Researcher: Which surface does this nanobody cover on its target, a helicase C-terminal domain-containing protein from Gammaproteobacteria?

The target sequence is MNLASQWTQDPAHVEIEVTVENQADIDQRVYMVSDDDKQRLLVNLLQQESFERVMVFGNRRDLVRKLDDVLKKAGVSVAMLSGDVPQNQRIKTLESFREGEIQVLVATDVAGRGIHIEDVSHVINYTLPEDPEDYVHRIGRTGRAGAKGVSISFVGEEDAFSLPEIERYINDKLPCVHPPEGML

The starting nanobody is QVQLQESGGGLVQAGGSLRLSCAASRSIDDNMAMNWYRQPPGMQRELVATILSSDSTLYADSVKGRFTISRDRARNTVYLQMNSLKPEDTGVYYCNALERNRDGDSSTRYWGQGTQVTVSS

Structure prediction before any mutation:
Amino acid sequence: MNLASQWTQDPAHVEIEVTVENQADIDQRVYMVSDDDKQRLLVNLLQQESFERVMVFGNRRDLVRKLDDVLKKAGVSVAMLSGDVPQNQRIKTLESFREGEIQVLVATDVAGRGIHIEDVSHVINYTLPEDPEDYVHRIGRTGRAGAKGVSISFVGEEDAFSLPEIERYINDKLPCVHPPEGML
Amino acid sequence: QVQLQESGGGLVQAGGSLRLSCAASRSIDDNMAMNWYRQPPGMQRELVATILSSDSTLYADSVKGRFTISRDRARNTVYLQMNSLKPEDTGVYYCNALERNRDGDSSTRYWGQGTQVTVSS
């Protein structure tokens, strides 16, 4: 079993160097929350000051667009990465995120591949990915030397299939706890 | 529209068991996920267990291994078998259905009126 050396973010050629063992350096929180309450939970979590630079992952482009719109209306500094965004716009968005002008980046797994992002404070899985490898790719964007990364997954009714597959893949359990009081 | 009626709540000593039932007014079909929620005294309602049309299930960690959600499709009824009950399980238990429309883009949520579960030491 190879051991991943570090989080190397080459936008064009990000290979999986993150192994099952690397997940141990990331605080993997799972909130059990109904699908209808996920939007409210997201908005409320992102109002907290500790959420400085956040990537939010959704499984589909229409969800990502909806979340971008919802978060903007809630006053969150957000932008989206989607396959239908022109490349010059994608570059501007990424630069703004790196510089801290944008707090939250919302993306699909496809749109997020090959982007050079490091040192995000949190990764949020709004929906668990169907492919367990994508879970590892998503959470690997948080965590750095001297600080443990944080990933937060929302697990609702639709995620019932995905959670066991992810647990099997990472060889670990992800206990579902209720969200913090007041967040719904 | 779906009407949900819970039953089977009551007073039980710690370590005991209860079985909650949730009768639906019509067929629980492939477009419907069925849920159990609970509201502990003075706290917000929380999702406890889910069963999908595929019979896949999801449990909150605090009840995993002690509670079992199941359904009887012929009776349009969902059950929550609660074993090894603790005082912390005390609360009002609600049945909930999430029904997706045929195009899959929207859903409707239905709530029962709740049944009280009290676990004494």
């Amino acid at each position: 079993m190879n051991l991943a050396s570090q989080w190397t973010q080459d936008p064009a050629h990000v290979e999986i160097e993150v192994t099952v063992e690397n997940q141990a350096d990331i605080d993997q929180r799972v909130y059990m929350v109904s699908d209808d309450d996920k939007q409210r939970l997201l908005v409320n979590l992102l109002q907290q000051e500790s959420f400085e630079r956040v990537m939010v992952f959704g499984n589909r482009r229409d969800l990502v667009r909806k979340l971008d719109d919802v978060l903007k209306k809630a006053g969150v500094s957000v932008a989206m990465l989607s396959g239908d965004v022109p490349q010059n716009q994608r570059i501007k968005t990424l630069e703004s995120f790196r510089e801290g002008e944008i707090q939250v980046l919302v993306a699909t797994d496809v749109a997020g591949r090959g982007i050079h992002i490091e040192d995000v404070s949190h990764v949020i899985n709004y929906t668990l990915p169907e492919d367990p490898e994508d879970y590892v790719h998503r959470i690997g964007r948080t965590g750095r030397a001297g600080a443990k990364g944080v990933s937060i997954s929302f697990v609702g009714e639709e995620d019932a299939f995905s959670l066991p597959e992810i647990e099997r893949y990472i060889n670990d359990k992800l206990p579902c706890v209720h969200p913090p009081e007041g967040m719904l | 529209q779906v009407q949900l009626q819970e039953s089977g709540g009551g007073l039980v000593q710690a370590g005991g068991s209860l079985r909650l039932s949730c009768a639906a007014s019509r067929s629980i079909d492939d477009n419907m996920a069925m849920n159990w929620y609970r509201q502990p005294p003075g706290m917000q309602r929380e999702l406890v267990a889910t069963i999908l049309s595929s019979d896949s299930t999801l449990y909150a960690d605090s009840v995993k291994g002690r509670f079992t959600i199941s359904r009887d499709r012929a009776r349009n009824t969902v059950y929550l078998q609660m074993n090894s009950l603790k005082p912390e399980d005390t609360g009002v238990y609600y049945c909930n259905a999430l029904e997706r429309n045929r195009d899959g883009d929207s859903s409707t949520r239905y709530w029962g009126q709740g049944t009280q579960v009290t676990v004494s030491s």

Modeller: It covers an acidic patch with hydrophobic side chains alongside. Target D36, E157 and E158 face the nanobody's CDR3, target M32, A160 and F161 meet CDR2, and the framework reaches target C176 and H178. Numbering is sequential along each chain, rather than by an antibody scheme. All structures and binding outcomes here are computed, not measured. Each candidate is compared with the parent, the best design so far.

Researcher: What's S54→I in CDR2 likely to do to binding?

Modeller: Likely nothing, so the parent stays. Neither serine nor isoleucine makes a lasting target contact, leaving the added hydrocarbon little to work with. Binder A60 picks up target H178, without evident benefit.

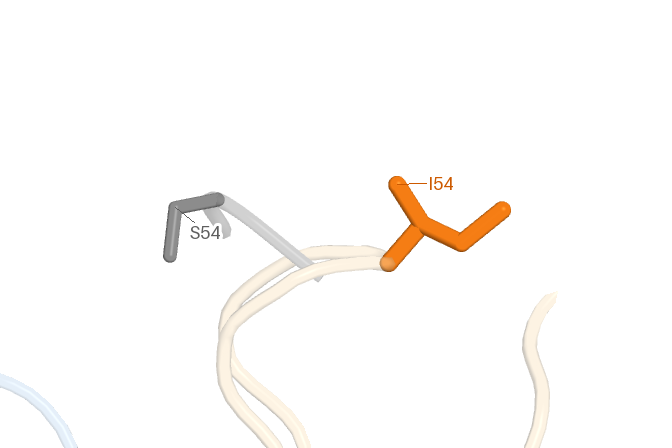
S54→I has no target residue near enough to draw; close-ups show old side chains in gray, new ones in orange and target residues in blue. Here and below, any dashes link polar atoms that lie close in one sampled model; some don't hold up in repeat predictions, and the text doesn't count them.

Researcher: Do N35→H in CDR1 and L58→V in CDR2 improve recognition?

Modeller: No, predicted recognition worsens. In the parent, N35 rests against target E157, and L58 against target M32 and V155. The candidate has no reliable placement. Histidine may crowd its site, or the shorter valine may lose hydrophobic contact; either could be responsible.

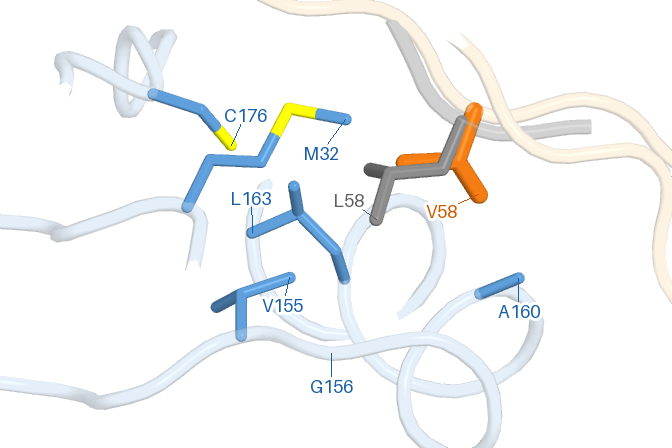
L58→V is shown on the parent's pose, near target M32, V155 and A160.

Researcher: Does the variant with S56→I and T57→P in CDR2 hold on more tightly?

Modeller: Seemingly not; its modelled grip loosens. Binder S56 lies against target F161, and T57 grazes target A160. With both replaced, the binding position becomes uncertain. Proline restricts the backbone and could distort CDR2, though isoleucine may contribute too.

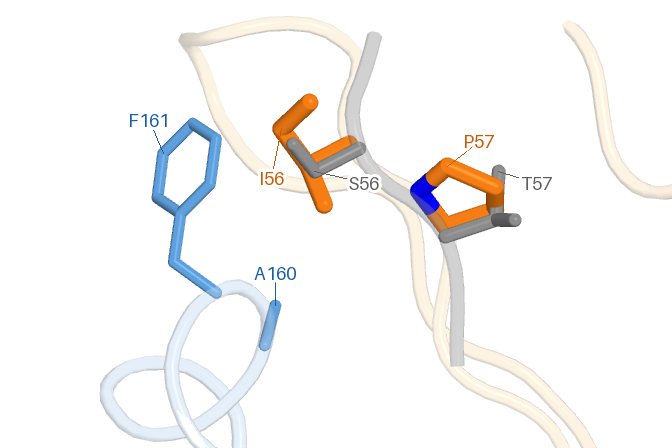
S56→I and T57→P appear beside target A160 and F161.

Researcher: What's R109→I in CDR3 likely to do?

Modeller: Likely diminish binding. The arginine forms salt bridges with target D36 and E157, and without it no dependable pose emerges. Isoleucine cannot pair with carboxylates, so lost charge complementarity is a plausible cause.

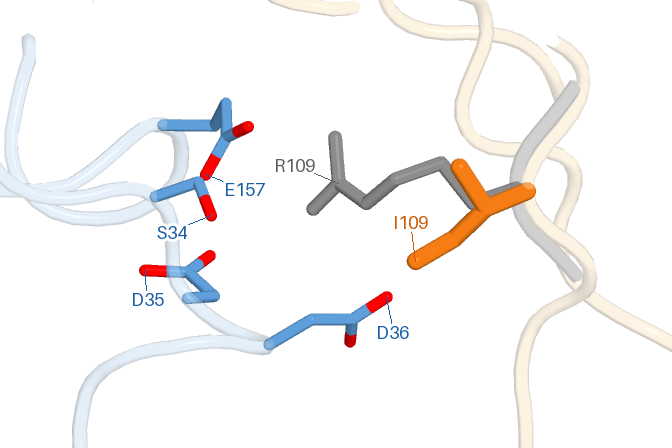
R109→I is shown on the parent's pose, near target D36 and E157.

Researcher: Does A33→W in CDR1 confer improved recognition?

Modeller: No, recognition is predicted to worsen. The small alanine sits directly against target E157, while the tryptophan candidate finds no convincing pose. There is probably too little room for an indole ring.

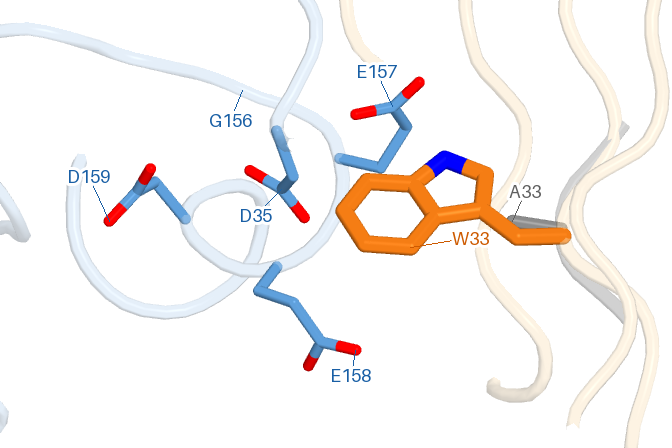
A33→W is shown on the parent's pose, near target E157, E158 and D159.

Researcher: Does L98→Y in CDR3 tighten the hold?

Modeller: Seemingly yes; the predicted grip is far stronger, and this becomes the parent. Leucine only leans on target E157. Tyrosine packs against target E157, E158 and F161, and hydrogen-bonds to target D35 and E158. A ring tipped with a hydroxyl appears well suited to a spot where aromatic and acidic residues meet.

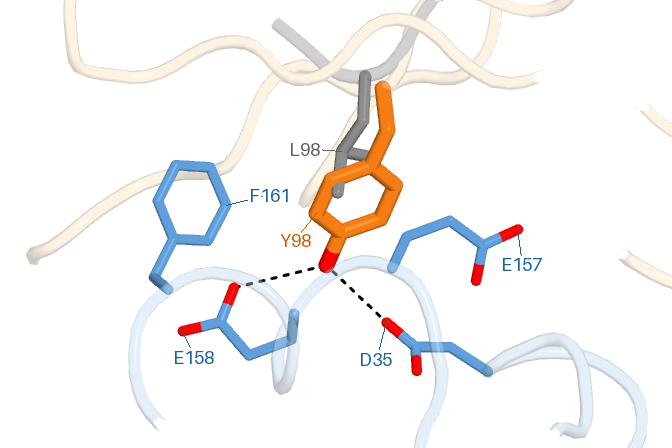
L98→Y appears with target D35, E157, E158 and F161.

Researcher: What's Y98→R likely to do to that new parent?

Modeller: Likely diminish binding. Arginine forms salt bridges with target D35 and D36, but gives up tyrosine's contacts with E157, E158 and F161. The pose shifts: CDR2 gains some packing, while binder A33 leaves target F161 and binder Y37 loses its hydrogen bond to target E157. Charge pairing apparently cannot replace the tyrosine's fit.

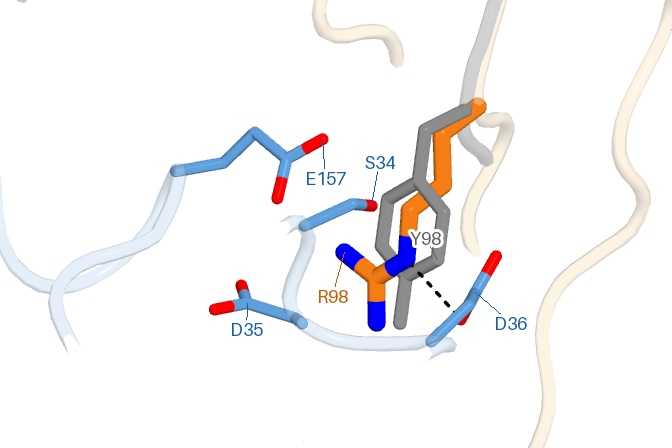
Y98→R appears with target D35, D36 and E157.

Researcher: Do T50→Y in CDR2 and R100→N in CDR3 improve recognition?

Modeller: No, computed recognition is far worse. In the parent, T50 skims target M32 and A160, and R100 lies against target E158 and F161. The candidate cannot be placed reliably. Tyrosine may be too bulky, or asparagine too short, and the pair cannot separate those explanations.

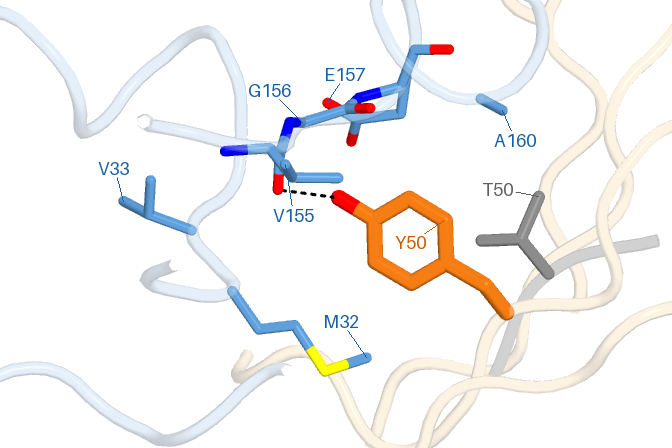
T50→Y appears near target M32, E157 and A160.

Researcher: Does the variant with N31→I in CDR1 and Y98→G hold on more tightly?

Modeller: Seemingly not; its predicted grip loosens greatly, with no settled pose. Binder N31 only brushes target F161, whereas glycine removes all the packing and hydrogen bonding of the Y98 side chain. That makes glycine the likelier culprit, though it isn't isolated.

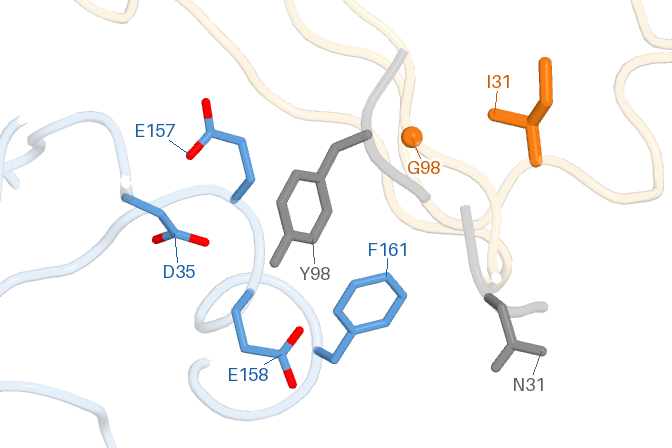
Y98→G and N31→I are shown on the parent's pose, near target D35, E157, E158 and F161.

Researcher: What's L58→I likely to do?

Modeller: Likely enhance binding, and it is carried forward. In the current parent, leucine touches target M32, A160 and C176. Isoleucine keeps the first two and exchanges C176 for L163. Size and hydrophobicity hardly change, so branching closer to the backbone presumably fits this nonpolar patch better.

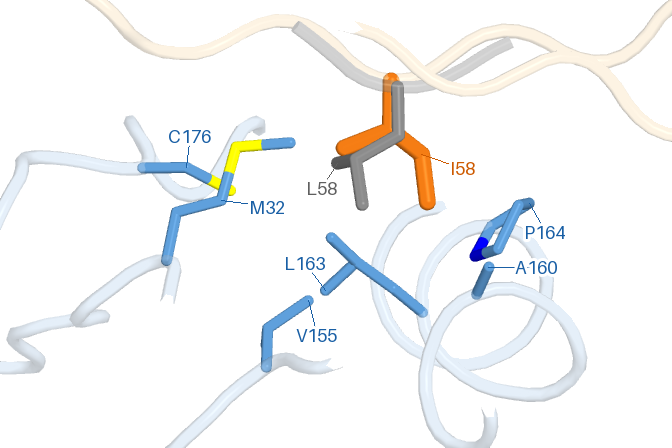
L58→I appears with target M32, A160, L163 and C176.

Researcher: Do T50→W and I58→S confer improved recognition?

Modeller: No, predicted recognition falls sharply, and the pose is unresolved. Serine lacks the hydrocarbon that I58 presses against target M32, A160 and L163. Tryptophan adds considerable bulk where T50 just reaches target M32 and A160. Lost packing, crowding or both could explain it.

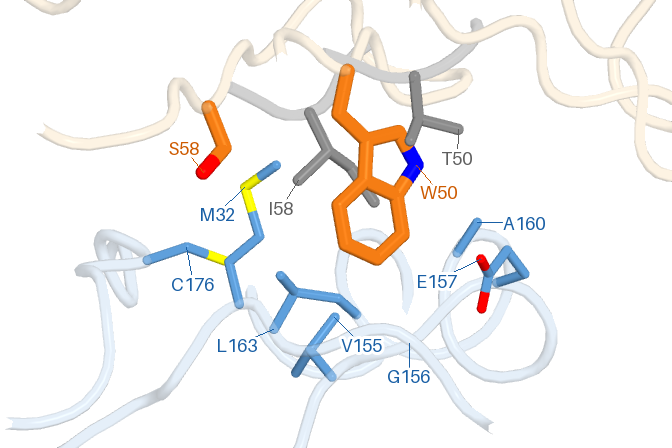
T50→W and I58→S appear near target M32, E157, A160 and L163.

Researcher: Does R100→T alone tighten the hold?

Modeller: Seemingly not; the modelled grip is much looser. Arginine lies against target F161 in this parent, and the threonine candidate has no trustworthy pose. A long, flat-tipped cation can cover an aromatic ring and complement nearby acids, which threonine probably cannot match.

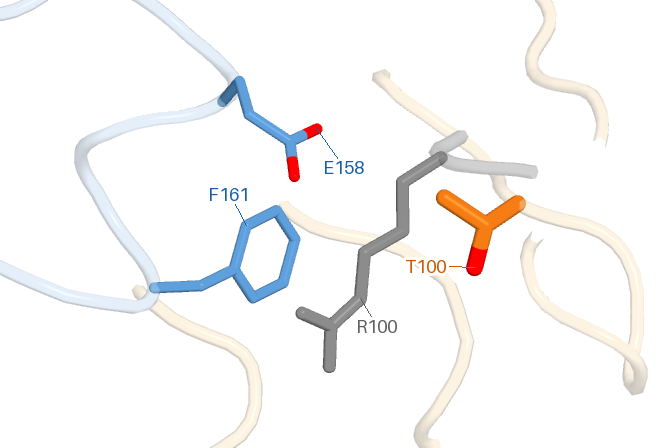
R100→T is shown on the parent's pose, near target E158 and F161.

Researcher: What are D30→I in CDR1 and S56→D likely to do?

Modeller: Likely enhance binding, and both enter the parent. Position 30 grazes target F161 with either side chain. At 56, serine only skims target P164, whereas aspartate packs against it and forms a salt bridge with target R168. Binder E46 and the L47 backbone also gain hydrogen bonds to target H178, while binder S62 loses one. The salt bridge is an appealing explanation, but the substitutions share the result.

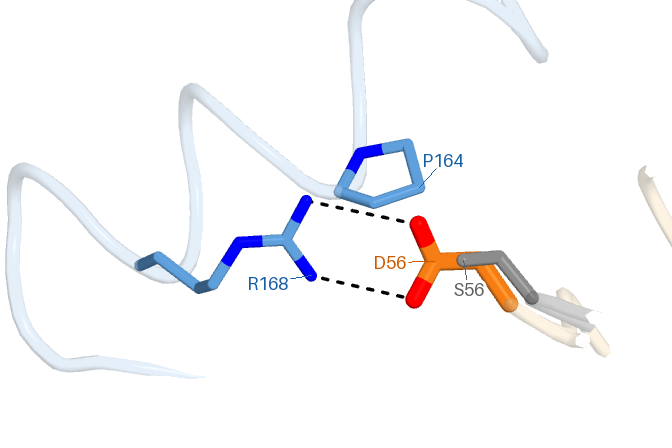
S56→D appears with target P164 and R168.

Researcher: Does L52→W in CDR2 improve recognition?

Modeller: No, recognition is expected to be far worse. Leucine nestles against target A160 and F161, while tryptophan scarcely reaches either, despite its size. Binder Q44 gains contact with target L184, evidently without compensating. The ring probably cannot settle into leucine's space.

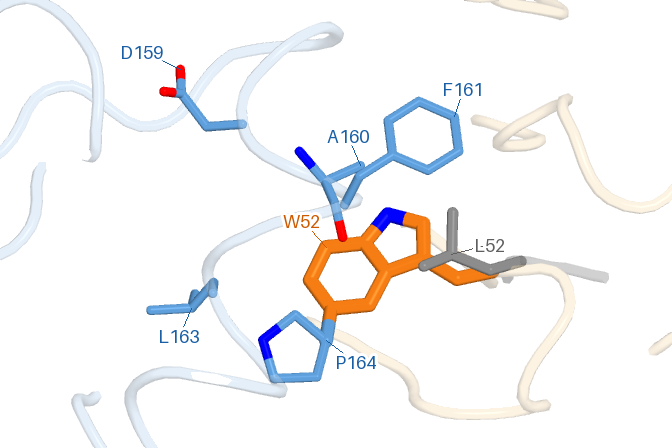
L52→W appears near target A160, F161 and L163.

Researcher: Does the Y98→K variant hold on more tightly?

Modeller: Seemingly not; its predicted grip weakens greatly. Lysine makes a salt bridge with target D35 and still touches E157, but loses tyrosine's contacts with target E158 and F161. As with arginine, positive charge seems a poor exchange for the ring and hydroxyl.

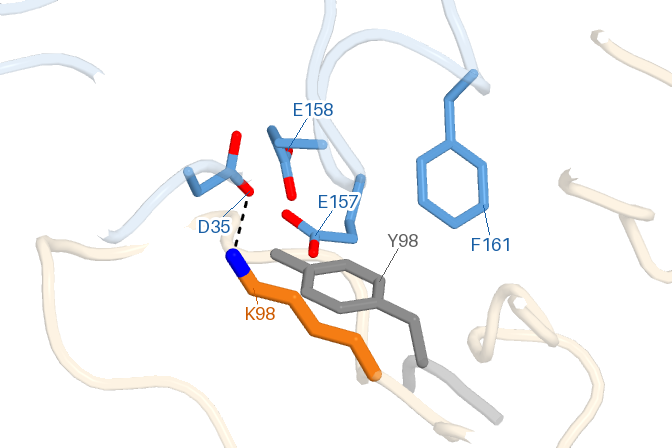
Y98→K appears with target D35, E157, E158 and F161.

Researcher: What are Y98→F and R100→F likely to do?

Modeller: Likely diminish binding greatly, and no clear pose remains. Position 98 loses the hydroxyl that can hydrogen-bond to target acids, and position 100 loses the arginine lying against target F161. Since replacing R100 alone is already costly in the predictions, this doesn't establish how much the hydroxyl matters.

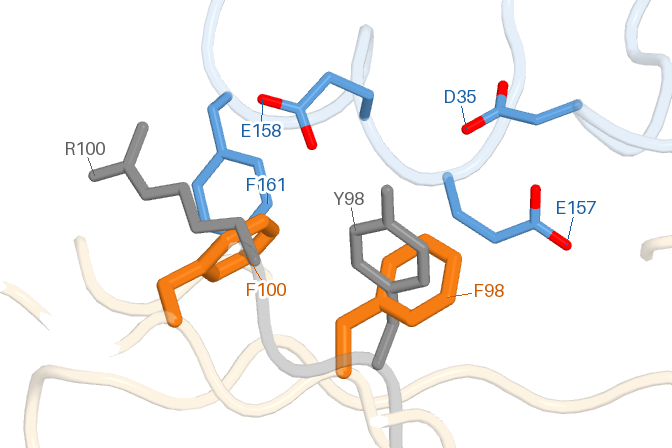
Y98→F and R100→F are shown on the parent's pose, near target D35, E158 and F161.

Researcher: Do the binder's M32→F in CDR1 and D56→S confer improved recognition?

Modeller: No, predicted recognition is much worse. Binder position 32 only brushes target F161 either way. Serine at 56 loses the salt bridge to target R168 and most contact with P164. That supports a role for the aspartate, although phenylalanine could also disturb CDR1.

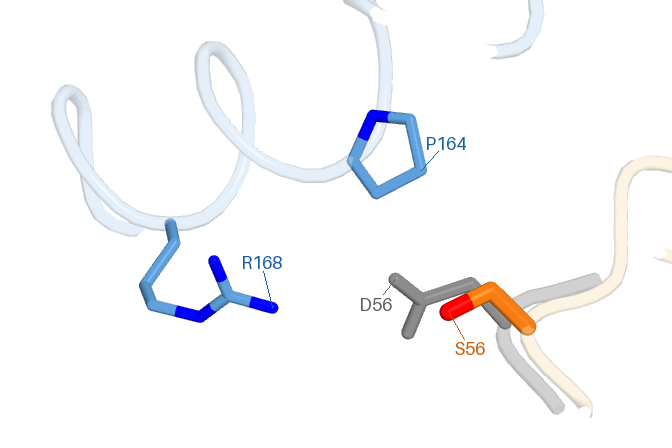
D56→S appears with target P164 and R168.

Researcher: Which design comes out best overall?

Modeller: The one carrying D30→I, S56→D, L58→I and L98→Y. It has a confidently modelled interface and is predicted to bind far better than the start.

Its sequence is QVQLQESGGGLVQAGGSLRLSCAASRSIDINMAMNWYRQPPGMQRELVATILSSDDTIYADSVKGRFTISRDRARNTVYLQMNSLKPEDTGVYYCNAYERNRDGDSSTRYWGQGTQVTVSS

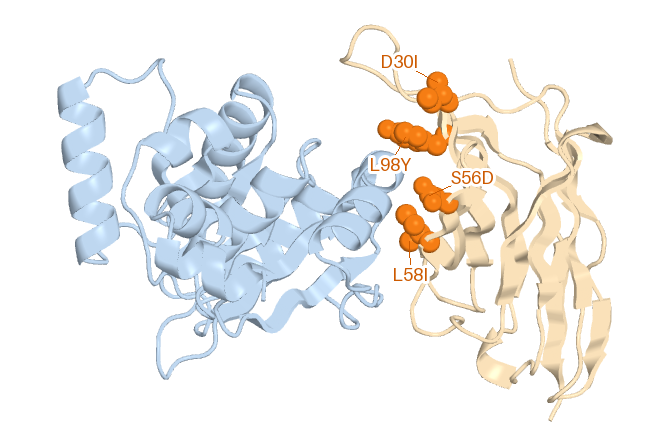
The final complex shows the target in pale blue and the binder in pale orange, with side chains that differ from the start as orange spheres.

Researcher: What does this target want from a binder?

Modeller: The predictions favor tyrosine at binder 98, bridging target D35, E157, E158 and F161. They also favor arginines at binder 100, against target F161, and at 109, paired with target D36 and E157.

In CDR2, they favor medium-sized aliphatic side chains: leucine at 52 against target A160 and F161, and isoleucine at 58 against target M32, A160, L163 and P164. Aspartate at binder 56 complements target R168, though its benefit is never isolated. The framework contributes hydrogen bonds from binder Y37 to target E157, from E46 and L47 to target H178, and from the D61 backbone to target C176.

The predictions argue against tryptophan at binder 33 or 52, replacing either arginine with a shorter neutral residue, and trading Y98 for a positive charge. Large rings at binder 50 and smaller residues at 58 are also suspect, but only on evidence from paired substitutions.